# Reshaping a minibinder for a DUF6883 domain

The starting design is a helical minibinder of 94 residues that rests three of its helices against a DUF6883 domain-containing protein from Oscillatoriales. All structures and binding effects described here come from computer models, with no experimental test.

Target sequence: MSEVLKDDKSQFLARGGYDLENWQQLDRDLRVQILSLEAEPMTNTKYGQKYMIRGSLTGPNGRTLQVKTVWIVTPSETRFVTLVPD

Starting binder: MSDKEEEEIWEELEEKRDEIILLADKKEKVGSKNSKKAKELQKKIKEKAIEIAKELVSKSGSKFLIMFFIVMFGRIFSDLGAKEVIKYYEKKKQ

Co-folded model of the target and the binder:
């Protein structure tokens, strides 16, 4: 059991009002608020082109988080890969 | 958890994420979502995604990492699959 890992990183998303139970809200907010921003190409992979997008993510509690997100673009969709605090 | 342990978990997750992405790409190329091949690929994707999520829960216990994994794959394996991962996390947390 890793209480330290929980404290360090899980609290970041909680500051915006995100938790496991509302993961759909996080997915929607990322796609509405972050995907509209300018993307920077990263290394290309055999699965598709990676893009990095930095921006402000406003959560359901009205608070704003500064995030760096990574996405992979394929012919049919744009897939979320990861998010880290910026 | 140390920074090295966290890095190792993310490195393992990245490789397994790439495997799932490859399977999802194969499924897209099948051309019919109702075909036997597409259904077999969807089943394999779901099984692998759930396996990875359970491994992640066992190794880190981090709600942060599990939330990201669910967001990454929730569109692929449905609300029911996401609930299974959340339930597993809550059981292990206790």
């Amino acid at each position: 059991m890793s209480e330290v890992l929980k404290d360090d990183k899980s609290q970041f998303l909680a500051r915006g009002g995100y938790d496991l139970e509302n993961w759909q809200q996080l997915d929607r907010d990322l796609r509405v608020q972050i995907l509209s921003l300018e993307a920077e190409p990263m290394t290309n992979t055999k699965y598709g082109q990676k893009y990095m997008i930095r921006g402000s993510l406003t959560g359901p509690n009205g608070r704003t988080l500064q995030v760096k997100t990574v996405w992979i673009v394929t012919p049919s969709e744009t897939r979320f890969v990861t998010l880290v605090p910026d | 958890m140390s920074d090295k342990e966290e890095e190792e978990i993310w490195e393992e997750l990245e490789e397994k994420r790439d495997e799932i992405i490859l399977l999802a790409d194969k499924k897209e190329k099948v051309g019919s979502k109702n075909s036997k091949k597409a259904k077999e690929l969807q089943k394999k994707i779901k099984e692998k995604a759930i396996e990875i999520a359970k491994e992640l829960v066992s190794k880190s216990g981090s709600k942060f990492l599990i939330m990201f994994f669910i967001v990454m794959f929730g569109r692929i394996f449905s609300d029911l699959g996401a609930k299974e991962v959340i339930k597993y996390y809550e059981k292990k947390k206790q």

Binder helix 3 forms the center of the interface, laying F64, M67, F68, I70, V71 and M72 across a hydrophobic surface that includes target L13, L20, W23, L26 and F80. Helix 4 also covers target L20 and W23, while helix 1 reaches target K9, Y47 and K50. Each variant is built from the incumbent, the best design so far, and compared with it. Substitutions are always in the binder.

## Helix 1 and the start of helix 3

E6K and D18Y change a glutamate that forms a salt bridge with target K9 and an aspartate that rests on target Y47. With this pair, predicted binding is down against the incumbent, and the model finds no reliable pose. Setting lysine opposite lysine may be responsible, though the two effects cannot be separated.

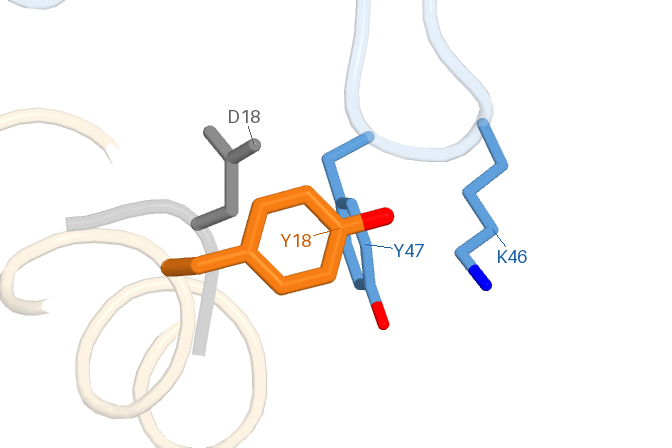
D18Y near target K46 and Y47, with the old side chain in gray, the new one in orange and target residues in blue. These views use one predicted model apiece and draw its polar contacts as dashes; a bond that most other predictions lack is treated as absent in the text.

W10Q and F64Q replace two aromatics, one grazing target T82 and the other lying against target K9, S10 and L13. Predicted affinity is essentially unaltered. Q64 keeps only light contact, but Q10 packs against target T82 and hydrogen bonds to the backbone of target V81, perhaps compensating.

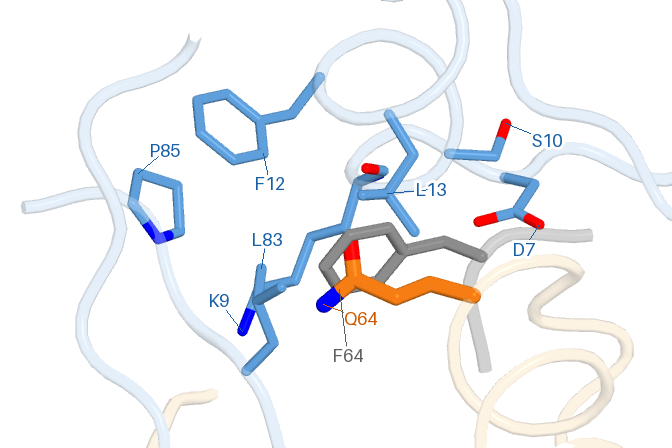
F64Q among target K9, S10, L13 and L83.

D18N removes the charge from the residue resting on target Y47. In the model, binding holds. Asparagine keeps the contact and binder E15 gains a hydrogen bond to that tyrosine, so the charge appears dispensable.

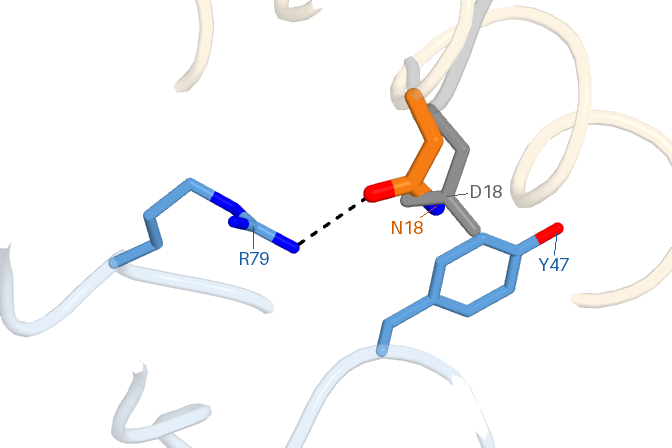
D18N near target Y47 and R79, with the old binder laid onto the new pose.

L13H changes a residue with no steady target contact, and I66V shortens one that leans on target L20. The computed call is that binding is up, making this variant the incumbent. H13 stays clear of the target and V66 still meets target L20. Binder W10 gains a hydrogen bond to the backbone of target V81, while binder M67 loses target L13, so the benefit may come from a subtle change in seating.

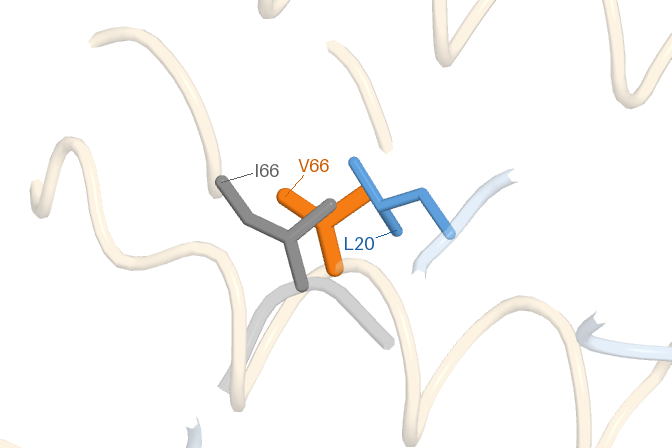
I66V beside target L20.

## The central surface and its borders

M72E replaces a methionine that packs against target F80 and makes a backbone hydrogen bond to target R79. It comes with I86F, at a contact with target L20. Predicted binding is far below the incumbent's, with no dependable pose. Burying a charge could be costly, as could fitting a rigid ring into the space of an isoleucine.

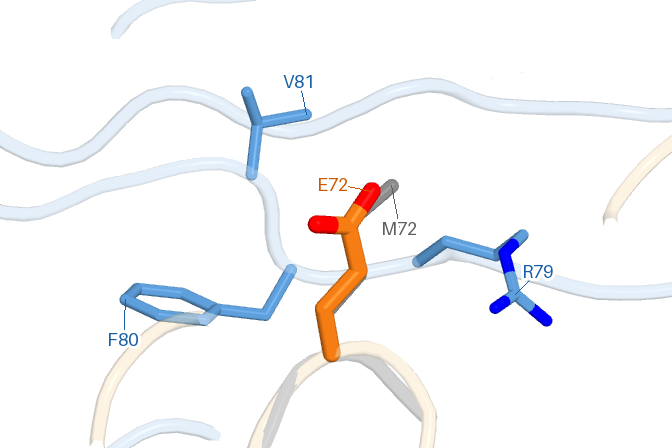
M72E near target R79, F80 and V81.

F73L alters a residue that only brushes target R79. Modeled affinity is compromised. Leucine makes no steady target contact, but so small a loss hardly explains the result. The ring may help support the binder's own fold.

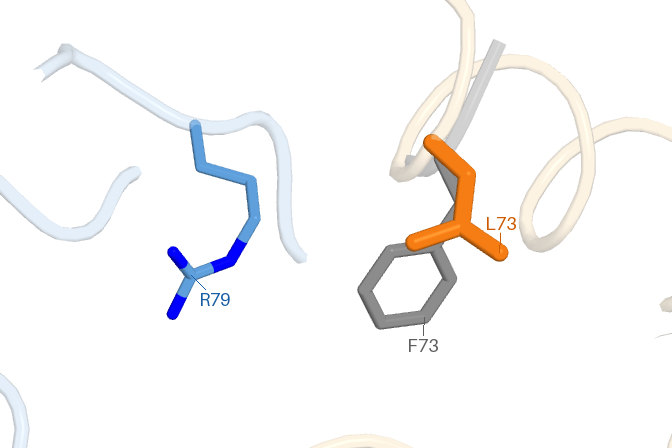
F73L near target R79.

I21Q and I86P replace isoleucines that touch target R79 and L20, respectively. Binding worsens sharply in the model, and no convincing pose emerges. Proline lacks the backbone hydrogen a helix needs, so disruption of helix 4 is plausible, although I21Q may contribute.

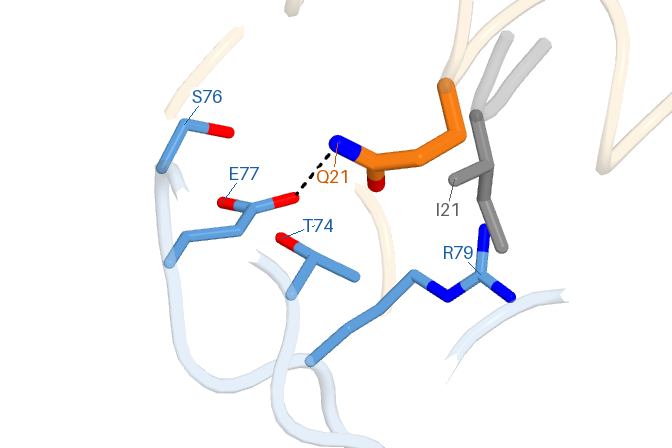
I21Q near target T74, S76, E77 and R79.

A82L enlarges a small residue sitting against target W23. The prediction is that binding is down. Leucine still meets the tryptophan and binder M67 picks up target Y18, but binder D79 loses its hydrogen bond to target Q24 and binder I86 leaves target L20. The extra bulk probably props helix 4 away.

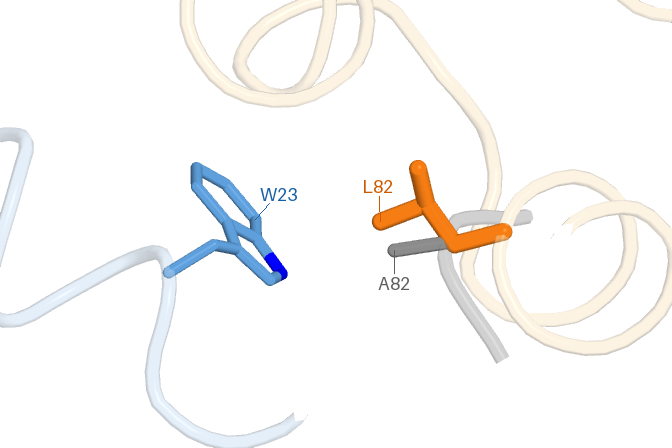
A82L against target W23.

M67Y, F68W and I70F enlarge three central residues. M67 touches target D19, L20 and L26, F68 touches target F80, T82 and L83, and I70 touches target W23. Expected binding falls far below the incumbent's, and the model cannot place the binder reliably. Together, the larger rings likely overfill a close fit.

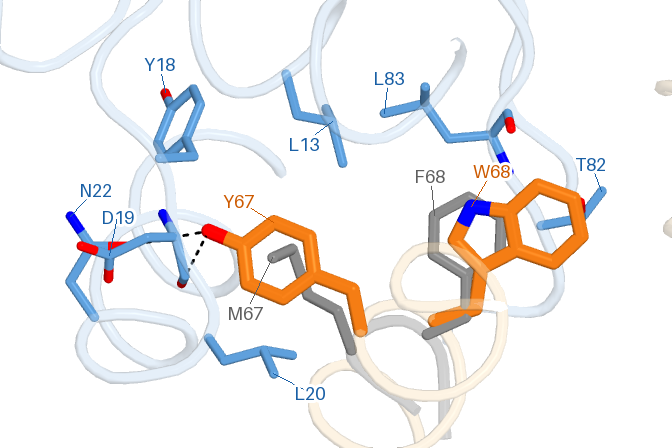
M67Y and F68W near target L13, Y18, D19, L20, T82 and L83.

E6Y and F73Y replace the glutamate paired with target K9, also close to target D8, and the phenylalanine grazing target R79. Predicted affinity is reduced. Y6 hydrogen bonds to target T82, but the salt bridge is gone, Y73 has no steady contact, and binder W10 loses its bond to target V81. The new bond apparently does not repay these losses.

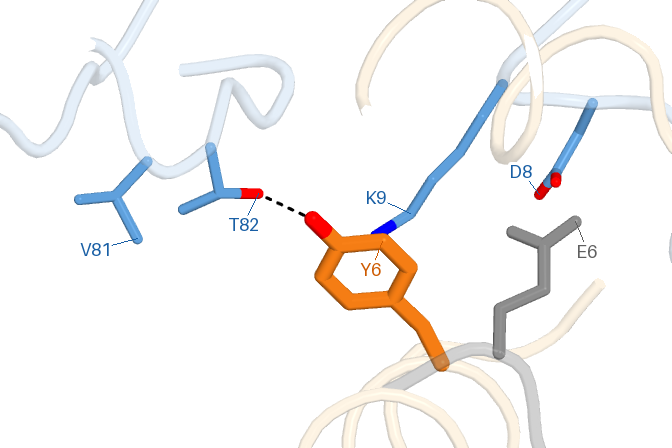
E6Y near target D8, K9, V81 and T82.

I70F, F73D and I86F alter contacts with target W23, R79 and L20, in that order. Computed binding worsens greatly, leaving no trustworthy pose. Crowding by the new rings or a charge in place of F73 could each be to blame.

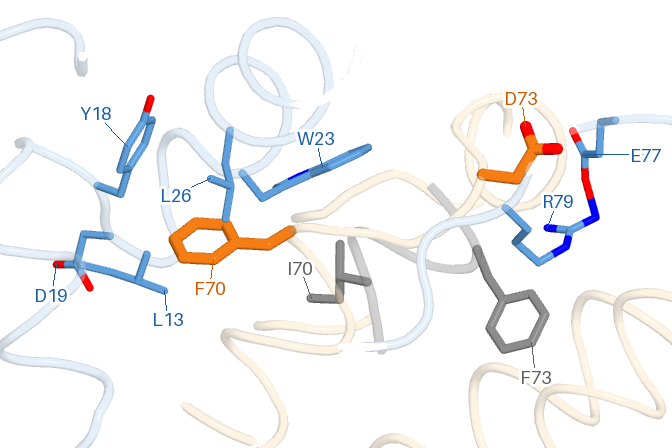
I70F and F73D near target W23, L26, E77 and R79, with the variant laid onto the earlier design's pose.

## The polar rim

E90M removes a negative charge close to target E21. The model's call is that binding is flat. Methionine only skims the glutamate, so relieving this repulsion seems to offer little by itself.

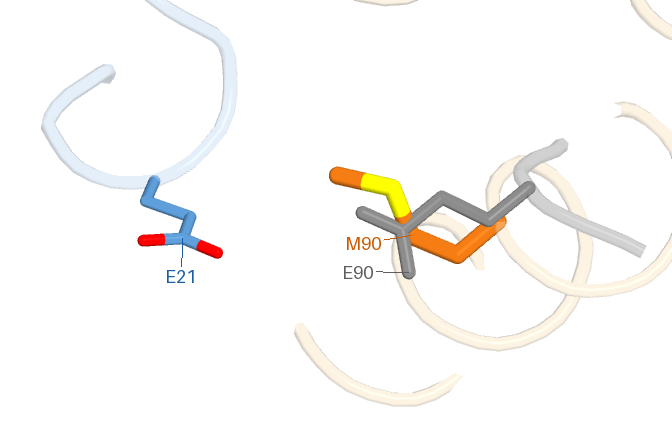
E90M beside target E21.

A24S adds a hydroxyl to a residue in faint contact with target R79. Predicted binding is level with the incumbent's. Serine makes the same faint contact, probably too peripheral to matter.

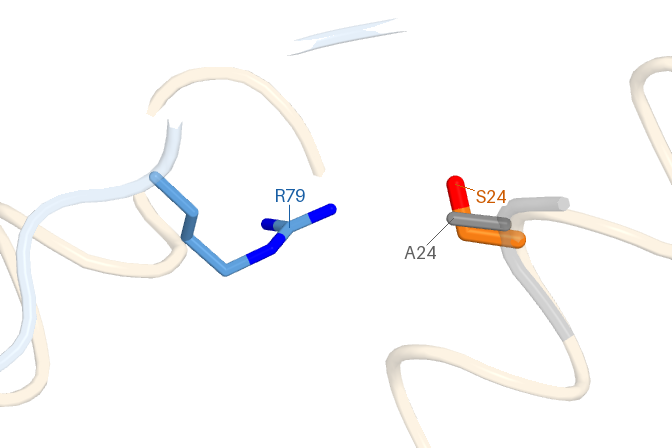
A24S near target R79.

K63R changes a lysine that forms a salt bridge with target D19 and lies along target L20. It comes with F73L, near target R79. Modeled affinity is severely compromised. R63 loses the bridge and only grazes target S10, D19 and L20, while L73 again lacks steady contact. The drop exceeds that of F73L alone, suggesting that arginine fits poorly despite keeping the charge.

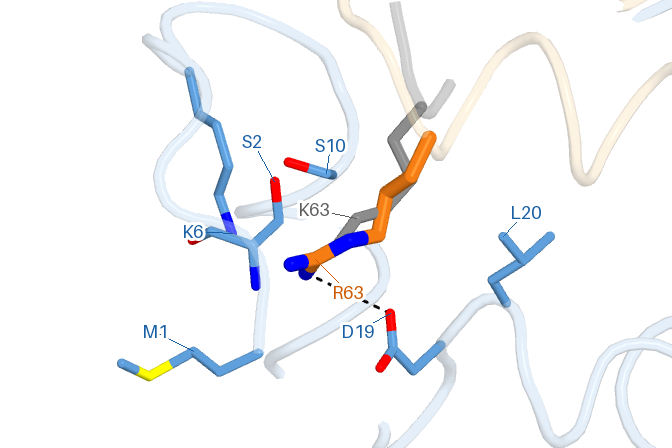
K63R near target S10, D19 and L20.

## The target's strands and the neighboring contacts

F68L shrinks the ring against target F80, T82 and L83, while M72Q puts an amide at the contact with target R79 and F80. Binding improves in the model, and this variant becomes the incumbent. Both new residues pack against target F80, and Q72 hydrogen bonds to its backbone. Binder W10 gains a bond to target T82 and binder F64 reaches target L83, though binder M67 loses target L26. A neutral amide can satisfy a strand's backbone without burying a charge, which may help, but the credit belongs to the pair.

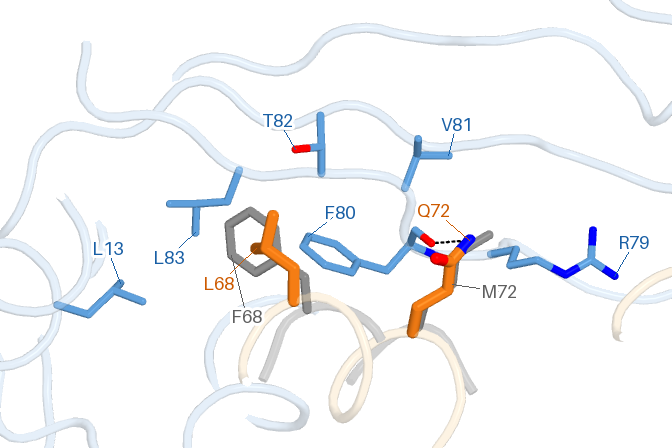
F68L and M72Q near target L13, R79, F80, V81, T82 and L83.

D18F puts an aromatic ring in place of the aspartate touching target Y47. The computed call is that binding is up, and the substitution joins the incumbent. F18 contacts target Y47, K50, I72 and V81, apparently filling a largely nonpolar hollow. Binder E19 and D25 also gain hydrogen bonds to target Y47 and T74, respectively. The earlier loss with D18Y may therefore reflect its partner E6K, or the added hydroxyl.

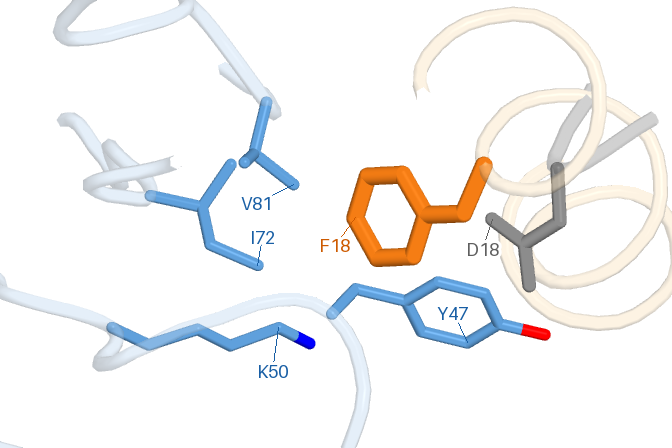
D18F among target Y47, K50, I72 and V81.

F64Y adds a hydroxyl to the ring lying on target K9, S10, L13 and L83. Predicted binding is flat against the incumbent, which keeps F64. Tyrosine hydrogen bonds to the backbone of target L83, but packing against that residue is lost, so the changes may cancel.

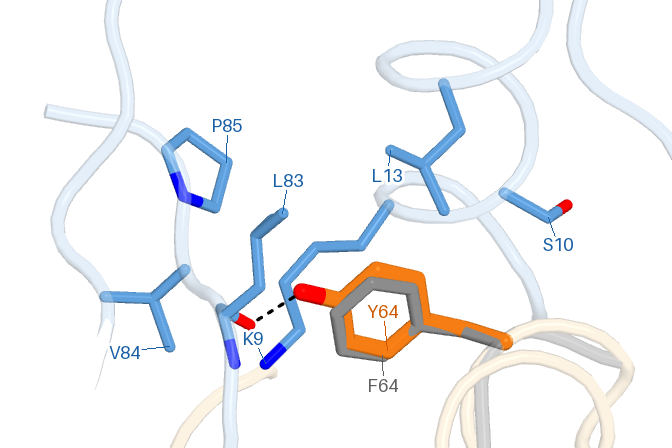
F64Y near target K9, S10, L13 and L83.

F64Y next comes with I76Y, where isoleucine brushes target R79, and I86L, at the contact with target L20. Expected affinity is much reduced. Y64 repeats its backbone bond, Y76 bonds to target E77 and R79, and L86 still meets target L20. However, binder F18 loses target K50 and V81, and binder E19 loses its bond to target Y47. Since F64Y alone is neutral, one or both of its companions probably displace helix 1.

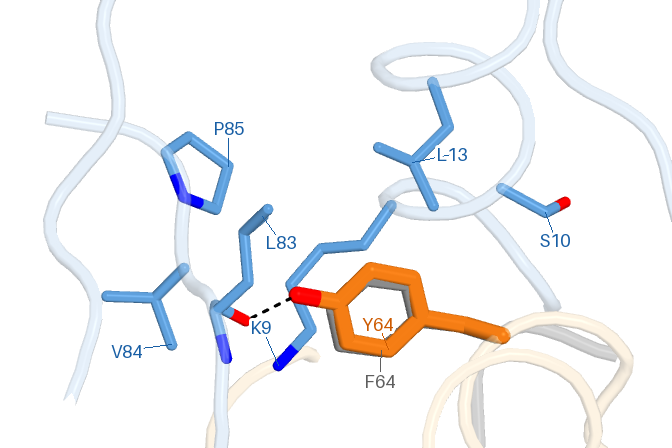
F64Y in this combination, near target K9, S10, L13 and L83.

I21L and I70L reshape residues against target R79 and W23, while E90K reverses the charge beside target E21. Modeled binding improves, giving a new incumbent. Both leucines keep their partners and K90 forms a salt bridge with target E21, although binder R75 stops packing against target R31. The bridge is an appealing explanation, but leucine also suits helices better than isoleucine, and no variant separates these effects.

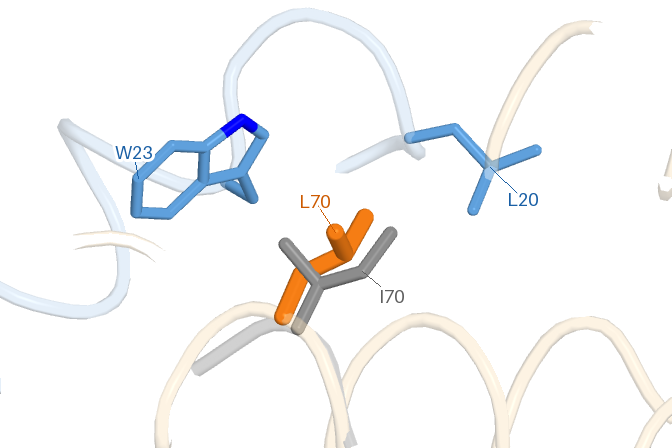
I70L near target L20 and W23.

## The whole interface

That variant is the best overall, carrying L13H, D18F, I21L, I66V, F68L, I70L, M72Q and E90K. It has a confidently modeled interface and is predicted to bind far better than the starting design.

Final binder: MSDKEEEEIWEEHEEKRFEILLLADKKEKVGSKNSKKAKELQKKIKEKAIEIAKELVSKSGSKFLVMLFLVQFGRIFSDLGAKEVIKYYKKKKQ

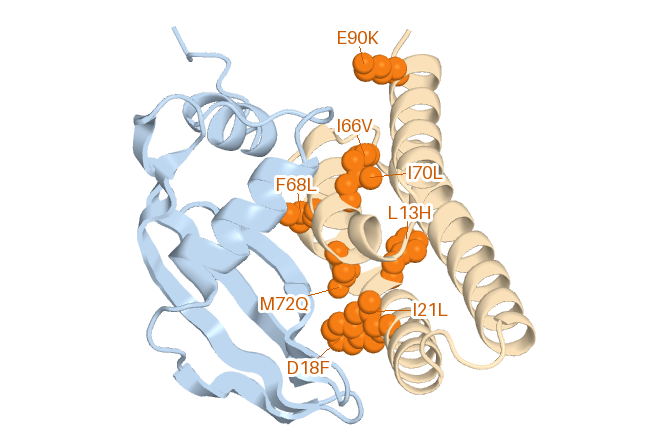
The final complex, with the target in pale blue, the binder in pale orange and side chains that differ from the start as orange spheres.

The predictions favor a close hydrophobic fit over target L13, L20, W23, L26 and F80, supplied by binder F64 and the moderately sized V66, M67, L68, L70 and V71. Along the target's strands, they favor phenylalanine at binder position 18 and hydrogen bond donors such as binder W10 and Q72. Around the rim, the preferred design pairs binder E6, E14, K63, R75 and K90 with target K9, K50, D19, D27 and E21, respectively.

Binder position 82 is best left small, and F73 is worth keeping despite its slight contact. Every variant that replaces binder E6 or I86 is also predicted to bind worse, although neither is changed alone. The models argue against crowding the center with larger rings, burying charge, putting proline in a helix, or adding hydrogen bonds at the expense of existing packing.